Interviewer: A phenylalanine sits exposed in a loop of this target, an anti-sigma factor antagonist from Micrococcaceae, and a helical minibinder of 88 residues is docked around it. Proteins of this family help control bacterial transcription. Here are the two chains.

Target sequence: MQFEVEPTGGDGAVIRLSGRLNMIAAPLFRELVTRIVDQEGRTRIVVDLAGTDFMDSTGLGALISGLKTTRLAGGDLRIAQACAGGTCGGHDR

Starting binder: MNSLEKFSELSPEERAKILAKLAEEESKFDFKVASELMNGEDDPEEIKKKIKELMEEFLKKVKEIAPPLYEEYEKAFKDIQEKIEDVL

This is the structural model for those sequences.
């Protein structure tokens, strides 16, 4: 699992995940989000899942933990390209 | 005895096939939950309802694919559901 972080705007960041979001990657992801929020003050995070075709319950829990961390800091966490098998749902407006 | 209560006594290959199928189905479910929770514009109650429906759909698949694991997944989903309610 690799994480690439790109600052966006004044208070945002994109985290690009490559690999599987599983029990090994989940704690690393939680730690990364905490660092971005607490040390960099970037509370509006987009997690780009284009490079991630698998996650389990620990990975989902890490995303939820990241959502909690960003919302407690006054921001939010969103996901991009969460399309398993290359098919996207039409949830955006 | 028509249950899979002997799941642990299946061959390693048979167990691996069942677990791989469950892992694929769980992964699809986990991506859908994340999308509803983090990309949805709905109010918290509508988000909870949609996620509950997704959990019920996945648990139905667990019962179909590996019935002896149903209670374990149901317990795990209650833990996840509590975390979701905590952030909504």
């Amino acid at each position: 699992m690799q994480f690439e972080v790109e600052p966006t705007g004044g208070d945002g960041a994109v985290i690009r995940l490559s690999g599987r979001l599983n029990m090994i990657a989940a704690p690393l992801f939680r730690e990364l989000v905490t660092r971005i929020v607490d040390q960099e003050g970037r509370t509006r995070i987009v997690v780009d899942l284009a490079g991630t075709d698998f996650m389990d319950s620990t990975g989902l829990g890490a995303l939820i933990s990241g959502l909690k961390t960003t919302r407690l800091a006054g921001g939010d966490l969103r996901i991009a390209q969460a399309c398993a098998g290359g098919t996207c749902g039409g949830h955006d407006r | 005895m028509n249950s899979l209560e002997k799941f642990s006594e299946l061959s390693p290959e048979e167990r691996a096939k069942i677990l791989a199928k469950l892992a694929e189905e769980e992964s699809k479910f986990d991506f859908k939950v994340a999308s509803e929770l983090m990309n949805g514009e709905d109010d918290p109650e509508e988000i909870k309802k949609k996620i509950k429906e997704l959990m019920e759909e996945f648990l139905k698949k667990v019962k179909e694919i590996a019935p002896p694991l149903y209670e374990e997944y149901e317990k795990a989903f209650k833990d996840i559901q509590e975390k979701i309610e905590d952030v909504l």

What surrounds that phenylalanine?

Designer: It is the target's F54, in a loop running from L49 through T52, D53 and M55 to D56. The binder's second helix lies against it. A23, S27 and F31 all touch F54, and F31 also reaches L49, T52, D53 and M55. Further along that helix, L37 and M38 meet a greasy patch on the target that includes I64 and L67. The binder's fourth helix adds I84, D86 and V87, with D86 forming a salt bridge to the target's K68. All of this, structures and outcomes alike, is computed; nothing has been measured in a lab.

Interviewer: Start on the second helix, beside F54. How does S27A compare with the starting design, the best so far?

Designer: It probably underperforms it, so the starting design stays. The binder's S27 touches F54, and its side chain hydrogen-bonds to the backbone of M55. A27 still touches F54 but cannot make that bond, which is the likely cost. Nearby, A23 loses F54 and F31 loses D53.

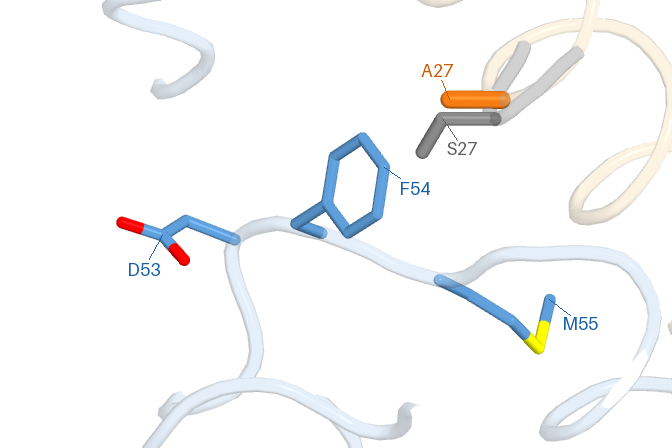
S27A beside the target's D53, F54 and M55, with the old side chain in gray, the new one in orange and the target in blue. Dashes in these pictures mark polar contacts in a single prediction; the description keeps to bonds found in a majority of the models.

Interviewer: At the binder's C-terminal tip, does L88N gain or lose affinity?

Designer: It is likely to lose a great deal, and the edit is dropped. L88 only grazes the target's R71, and the model cannot place N88 reliably against the target at all. Asparagine swaps a greasy side chain for a polar one, but so slight a contact doesn't explain so large a predicted drop.

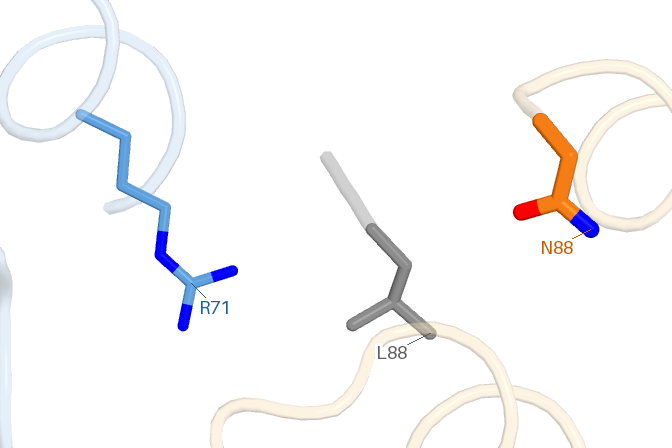
L88N near the target's R71, with the variant laid onto the earlier design's pose.

Interviewer: Now E41W, in the loop after the second helix. Which binds more strongly, the edit or the best design so far?

Designer: Neither; they look equivalent in the prediction, so the starting design is kept. E41 has no lasting contact with the target, and W41 finds none either. A large aromatic ring offers plenty of surface, but here it seems to have nothing steady to rest on.

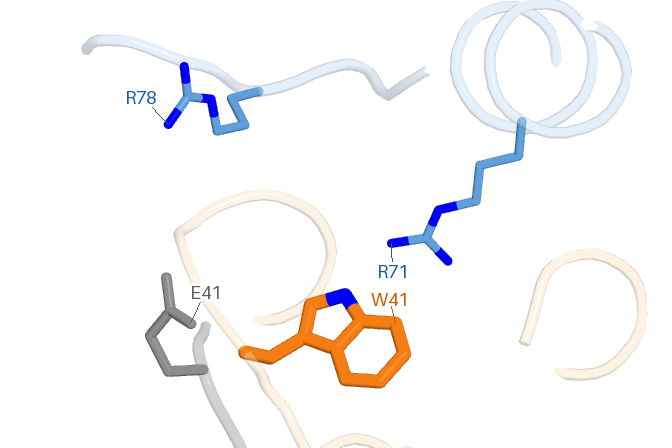
E41W, with the target's R71 and R78 drawn.

Interviewer: Take two edits together on the second helix, F31L and E36D. What do they do to the complex?

Designer: They are predicted to weaken it severely, and neither is carried forward. F31 spans L49, T52, D53, F54 and M55, while L31 keeps only M55. A23 also loses F54, though I80 on the fourth helix picks up L60. E36 and D36 both lack steady target contact. Losing the aromatic ring is a plausible reason, but the pair can't be separated here.

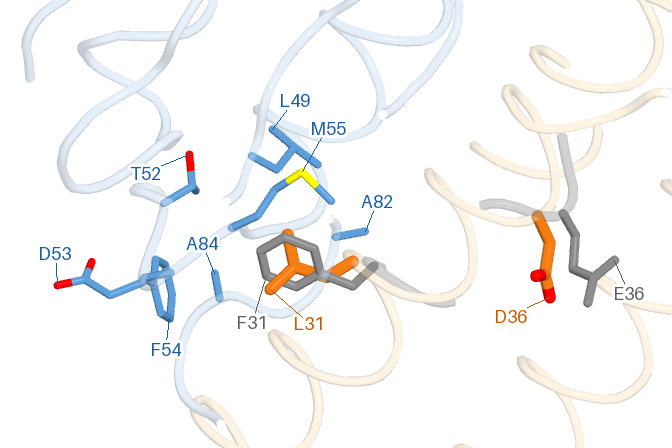
F31L and E36D, with the target's L49, T52, D53, F54, M55, A82 and A84.

Interviewer: Another pair, L37V and I84K, on the second and fourth helices. How do they fare?

Designer: They probably underperform the best design so far by a wide margin, so it stands. L37 sits on the target's I64 and L67, and I84 also touches I64. In the variant, neither V37 nor K84 is placed with any confidence. A smaller side chain and a charged one probably suit this greasy patch poorly, though the share of each edit is unknown.

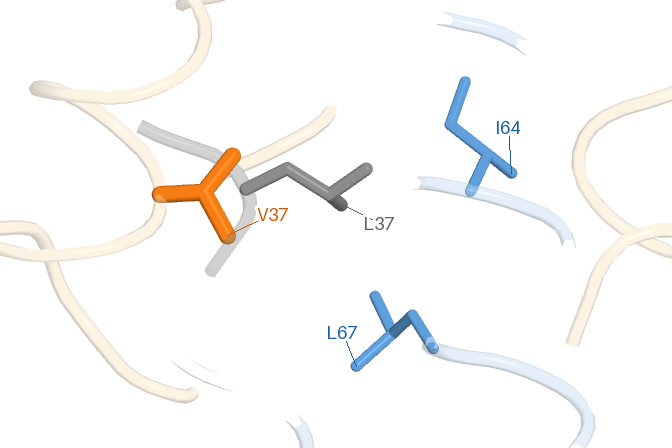
L37V at the target's I64 and L67, with the variant laid onto the earlier design's pose.

Interviewer: K6E is on the first helix. Does it gain or lose affinity?

Designer: It is likely to gain affinity, and it becomes the best design so far. Yet neither K6 nor E6 has steady contact with the target. The edit reverses a charge away from the interface, and the contacts don't say why that should help.

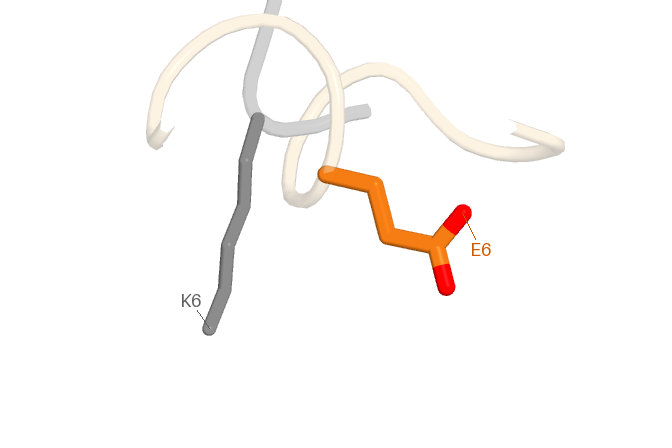
K6E on the first helix, with no target residue close enough to be drawn.

Interviewer: With K6E in place, rank the pair D30L and V87A against it.

Designer: Neither side wins; the two are predicted to be about equal, and the best design so far is unchanged. L30 keeps D30's contacts with M55, D56 and L60 but loses the side chain's hydrogen bond to the backbone of S57. A87 keeps K68 and loses I64, L67 and V87's backbone hydrogen bond to R71. E26 and M38 each lose a contact as well, while I80 gains S57. Gains and losses may offset one another, but the pair hides what each edit does.

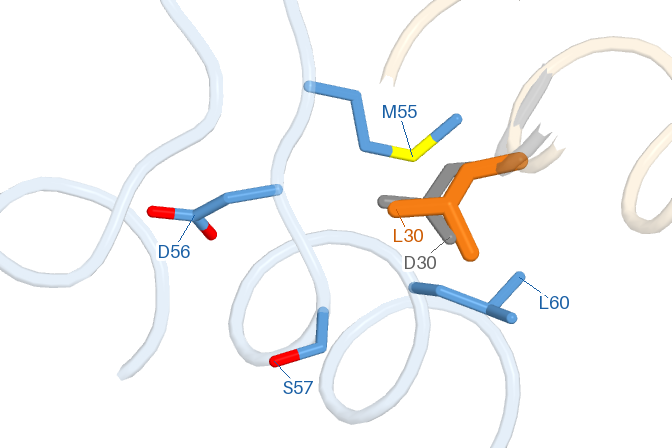
D30L beside the target's M55, D56, S57 and L60.

Interviewer: What does A23I, close to F54, do to the strength of the complex?

Designer: It is expected to weaken it, so A23 stays. Both A23 and I23 touch F54, and M38 even gains R78. The listed contacts therefore don't account for the loss. Isoleucine is much bulkier than alanine, so crowding is one possible reason.

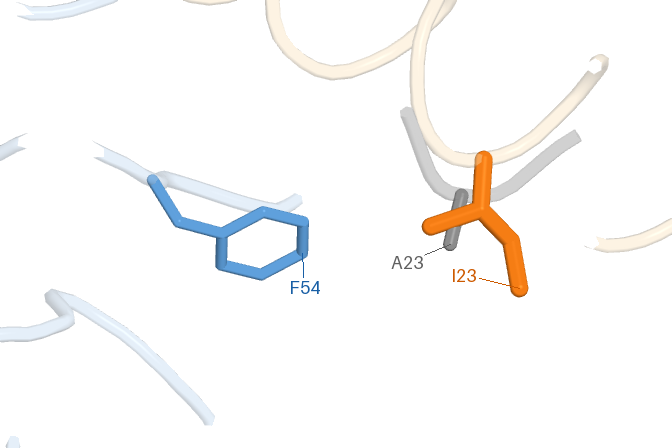
A23I against the target's F54.

Interviewer: Back to position 31, with K28R and F31V together. How do they compare?

Designer: They probably fall far below the best design so far, and both are discarded. In that design F31 also reaches A82 and A84, besides the five loop residues. V31 keeps only M55, and the whole pose shifts. Neither K28 nor R28 has steady target contact. Valine's smaller, non-aromatic side chain probably leaves much of the site unfilled, though the edits come as a pair.

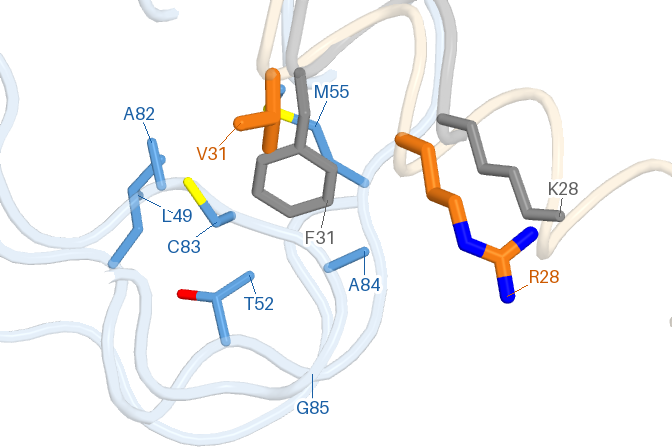
K28R and F31V, with the target's L49, T52, M55, A82, C83, A84 and G85.

Interviewer: Then F31A, with nothing else altered. Gain or loss?

Designer: It is likely to lose a great deal of affinity, and F31 remains. A31 has no reliable placement against the target, so F31's whole set of contacts is gone. Because this edit stands alone, the predicted loss belongs to position 31. Alanine is probably too small to fill the space.

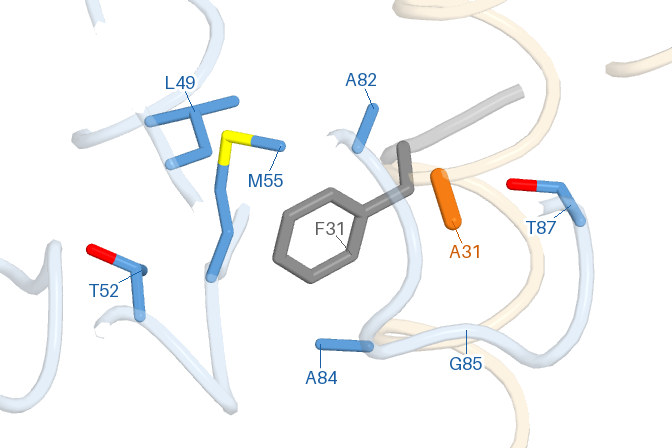
F31A near the target's L49, T52, M55, A82, A84, G85 and T87, with the variant laid onto the earlier design's pose.

Interviewer: One turn of the helix back toward the acidic D56, consider D30H. Which ranks higher?

Designer: The variant appears stronger in the prediction, and it becomes the best design so far, joining K6E. D30 touches M55, D56 and L60 and hydrogen-bonds to the backbone of S57. H30 touches all four residues, and its side chain bonds to the backbone of M55 and D56 instead. Histidine probably suits the spot because it keeps hydrogen bonding without placing an acid beside D56. This comes despite A23 losing F54 and E26 losing its bond to S57.

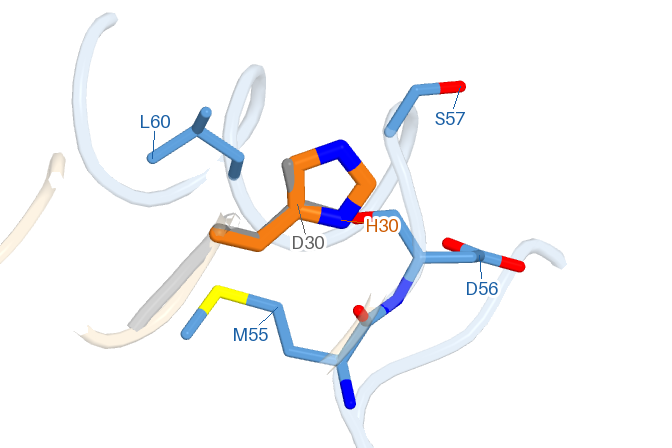
D30H beside the target's M55, D56, S57 and L60.

Interviewer: F31Y keeps the aromatic ring. What does it do to the complex?

Designer: It is predicted to weaken it, plainly but less drastically than F31A, so F31 stays. Y31 still touches L49 and M55 and gains a hydrogen bond to T52. It gives up its packing on T52, D53, F54 and G85. The added polar hydroxyl probably fits this site less well than phenylalanine's plain ring.

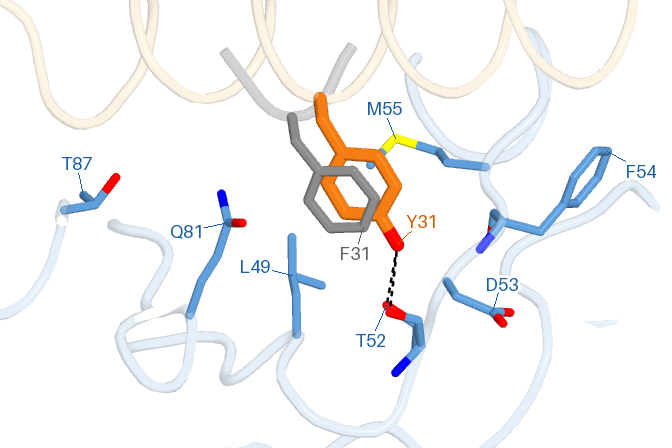
F31Y among the target's L49, T52, D53, F54, M55, Q81 and T87.

Interviewer: And F31R, which brings length and charge?

Designer: It probably underperforms the best design so far by far, and it is rejected. R31 hydrogen-bonds to the backbone of L49 and T52 but packs only on M55. H30 also loses its bond to the backbone of D56. The new hydrogen bonds apparently don't repay the lost aromatic packing.

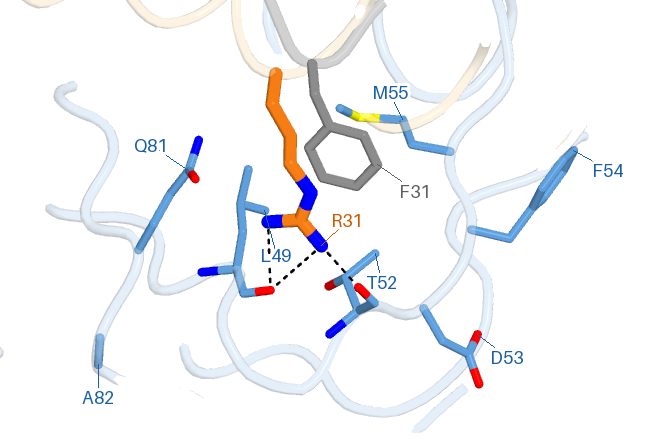
F31R among the target's L49, T52, D53, F54, M55, Q81 and A82.

Interviewer: Next, a pair far apart: E26G on the second helix and A76K on the fourth. Gain or loss?

Designer: They are likely to gain affinity, and both join K6E and D30H in the best design so far. E26 by now only grazes M55 and S57, and G26 just grazes M55. A76 and K76 have no steady target contact. H30 loses its bond to the backbone of D56, so the contacts don't explain the gain, and neither edit can claim it alone.

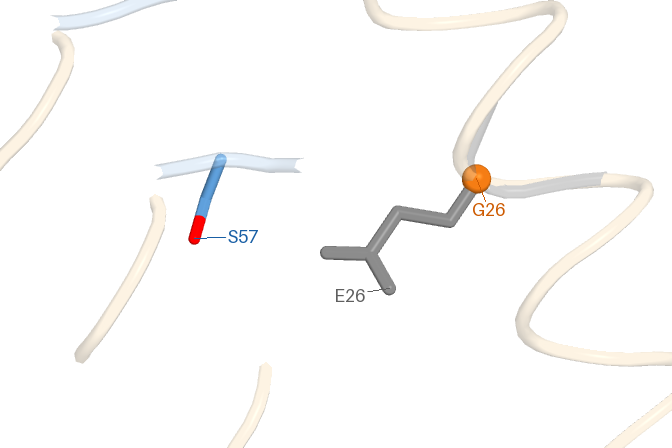
E26G near the target's S57.

Interviewer: Return to position 27 with S27K. Which binds more strongly?

Designer: The best design so far, by a large predicted margin, so S27 stays. K27 still touches F54 but loses the side chain's hydrogen bond to the backbone of M55, as A27 does. F31 loses D53, while H30 gains a bond to the backbone of S57. Lysine's length and charge probably add to the cost of the missing bond.

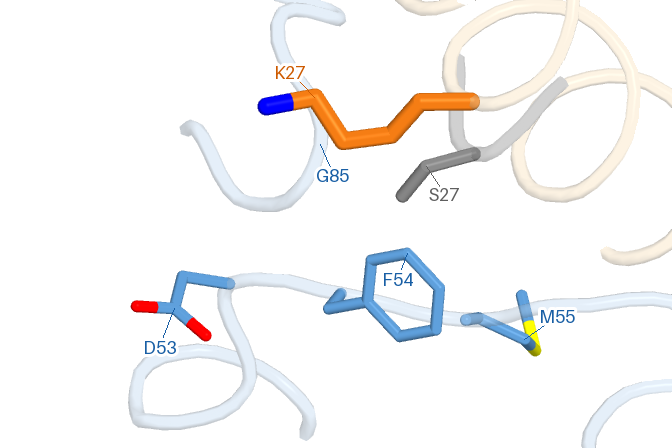
S27K near the target's D53, F54, M55 and G85.

Interviewer: S35A is further along the same helix. What does it do?

Designer: Nothing notable, by the prediction, and the best design so far is kept. S35 and A35 both just brush the target's I79. With so little contact to begin with, losing a small polar group probably matters little.

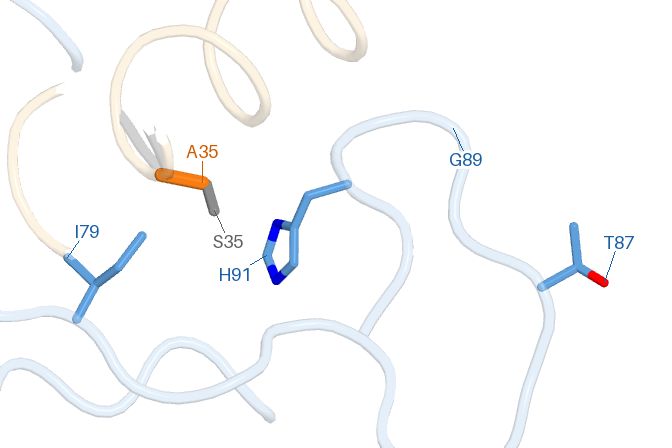
S35A, with the target's I79, T87, G89 and H91.

Interviewer: And I18V, near the start of that helix?

Designer: It probably matches the best design so far, which is retained. Neither I18 nor V18 has steady contact with the target, and the change only trims a greasy side chain slightly.

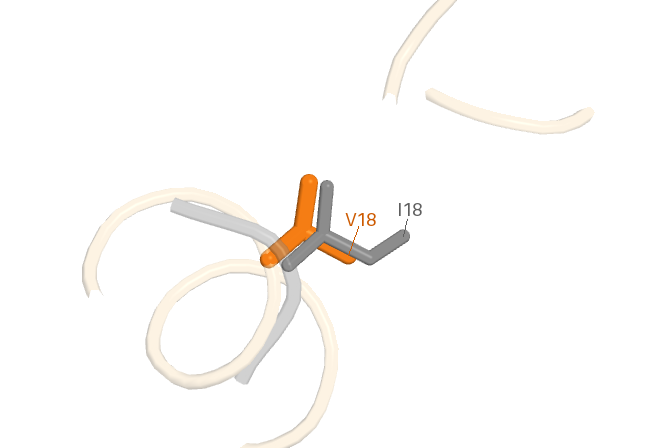
I18V on the second helix, with no target residue close enough to be drawn.

Interviewer: Which design stands as the overall best?

Designer: The one carrying K6E, E26G, D30H and A76K, predicted to be far better than the starting design.

Final binder: MNSLEEFSELSPEERAKILAKLAEEGSKFHFKVASELMNGEDDPEEIKKKIKELMEEFLKKVKEIAPPLYEEYEKKFKDIQEKIEDVL

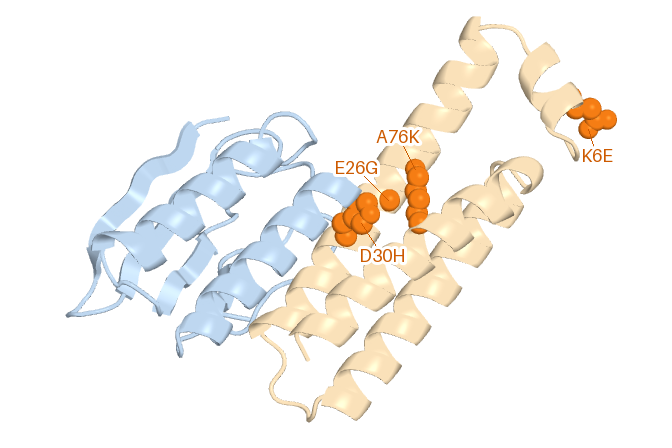
The whole final complex, with the target in pale blue, the binder in pale orange and the side chains that differ from the start as orange spheres.

Interviewer: So what does this target want from a binder?

Designer: The predictions favor phenylalanine at position 31, set into the loop around F54. Alanine and arginine there look far worse, and tyrosine plainly worse. Leucine and valine also go with large losses, though each comes with a second edit.

Position 27 favors a small side chain that can hydrogen-bond to the backbone of M55; alanine loses that bond, and lysine fares worse still. Position 23 favors alanine over isoleucine. At position 30, histidine beats aspartate beside M55, D56, S57 and L60, while leucine is tested only alongside V87A.

Toward the other end of the site, L37, M38 and I84 offer greasy side chains to a patch that includes I64. Avoid shrinking L37 while charging I84, though which change hurts is unresolved. N39's side-chain bond to the backbone of I79 and D86's salt bridge with K68 look worth keeping, but neither is tested.

Contacts aren't the whole story: K6E helps without touching the target, and L88N costs far more than its slight contact suggests.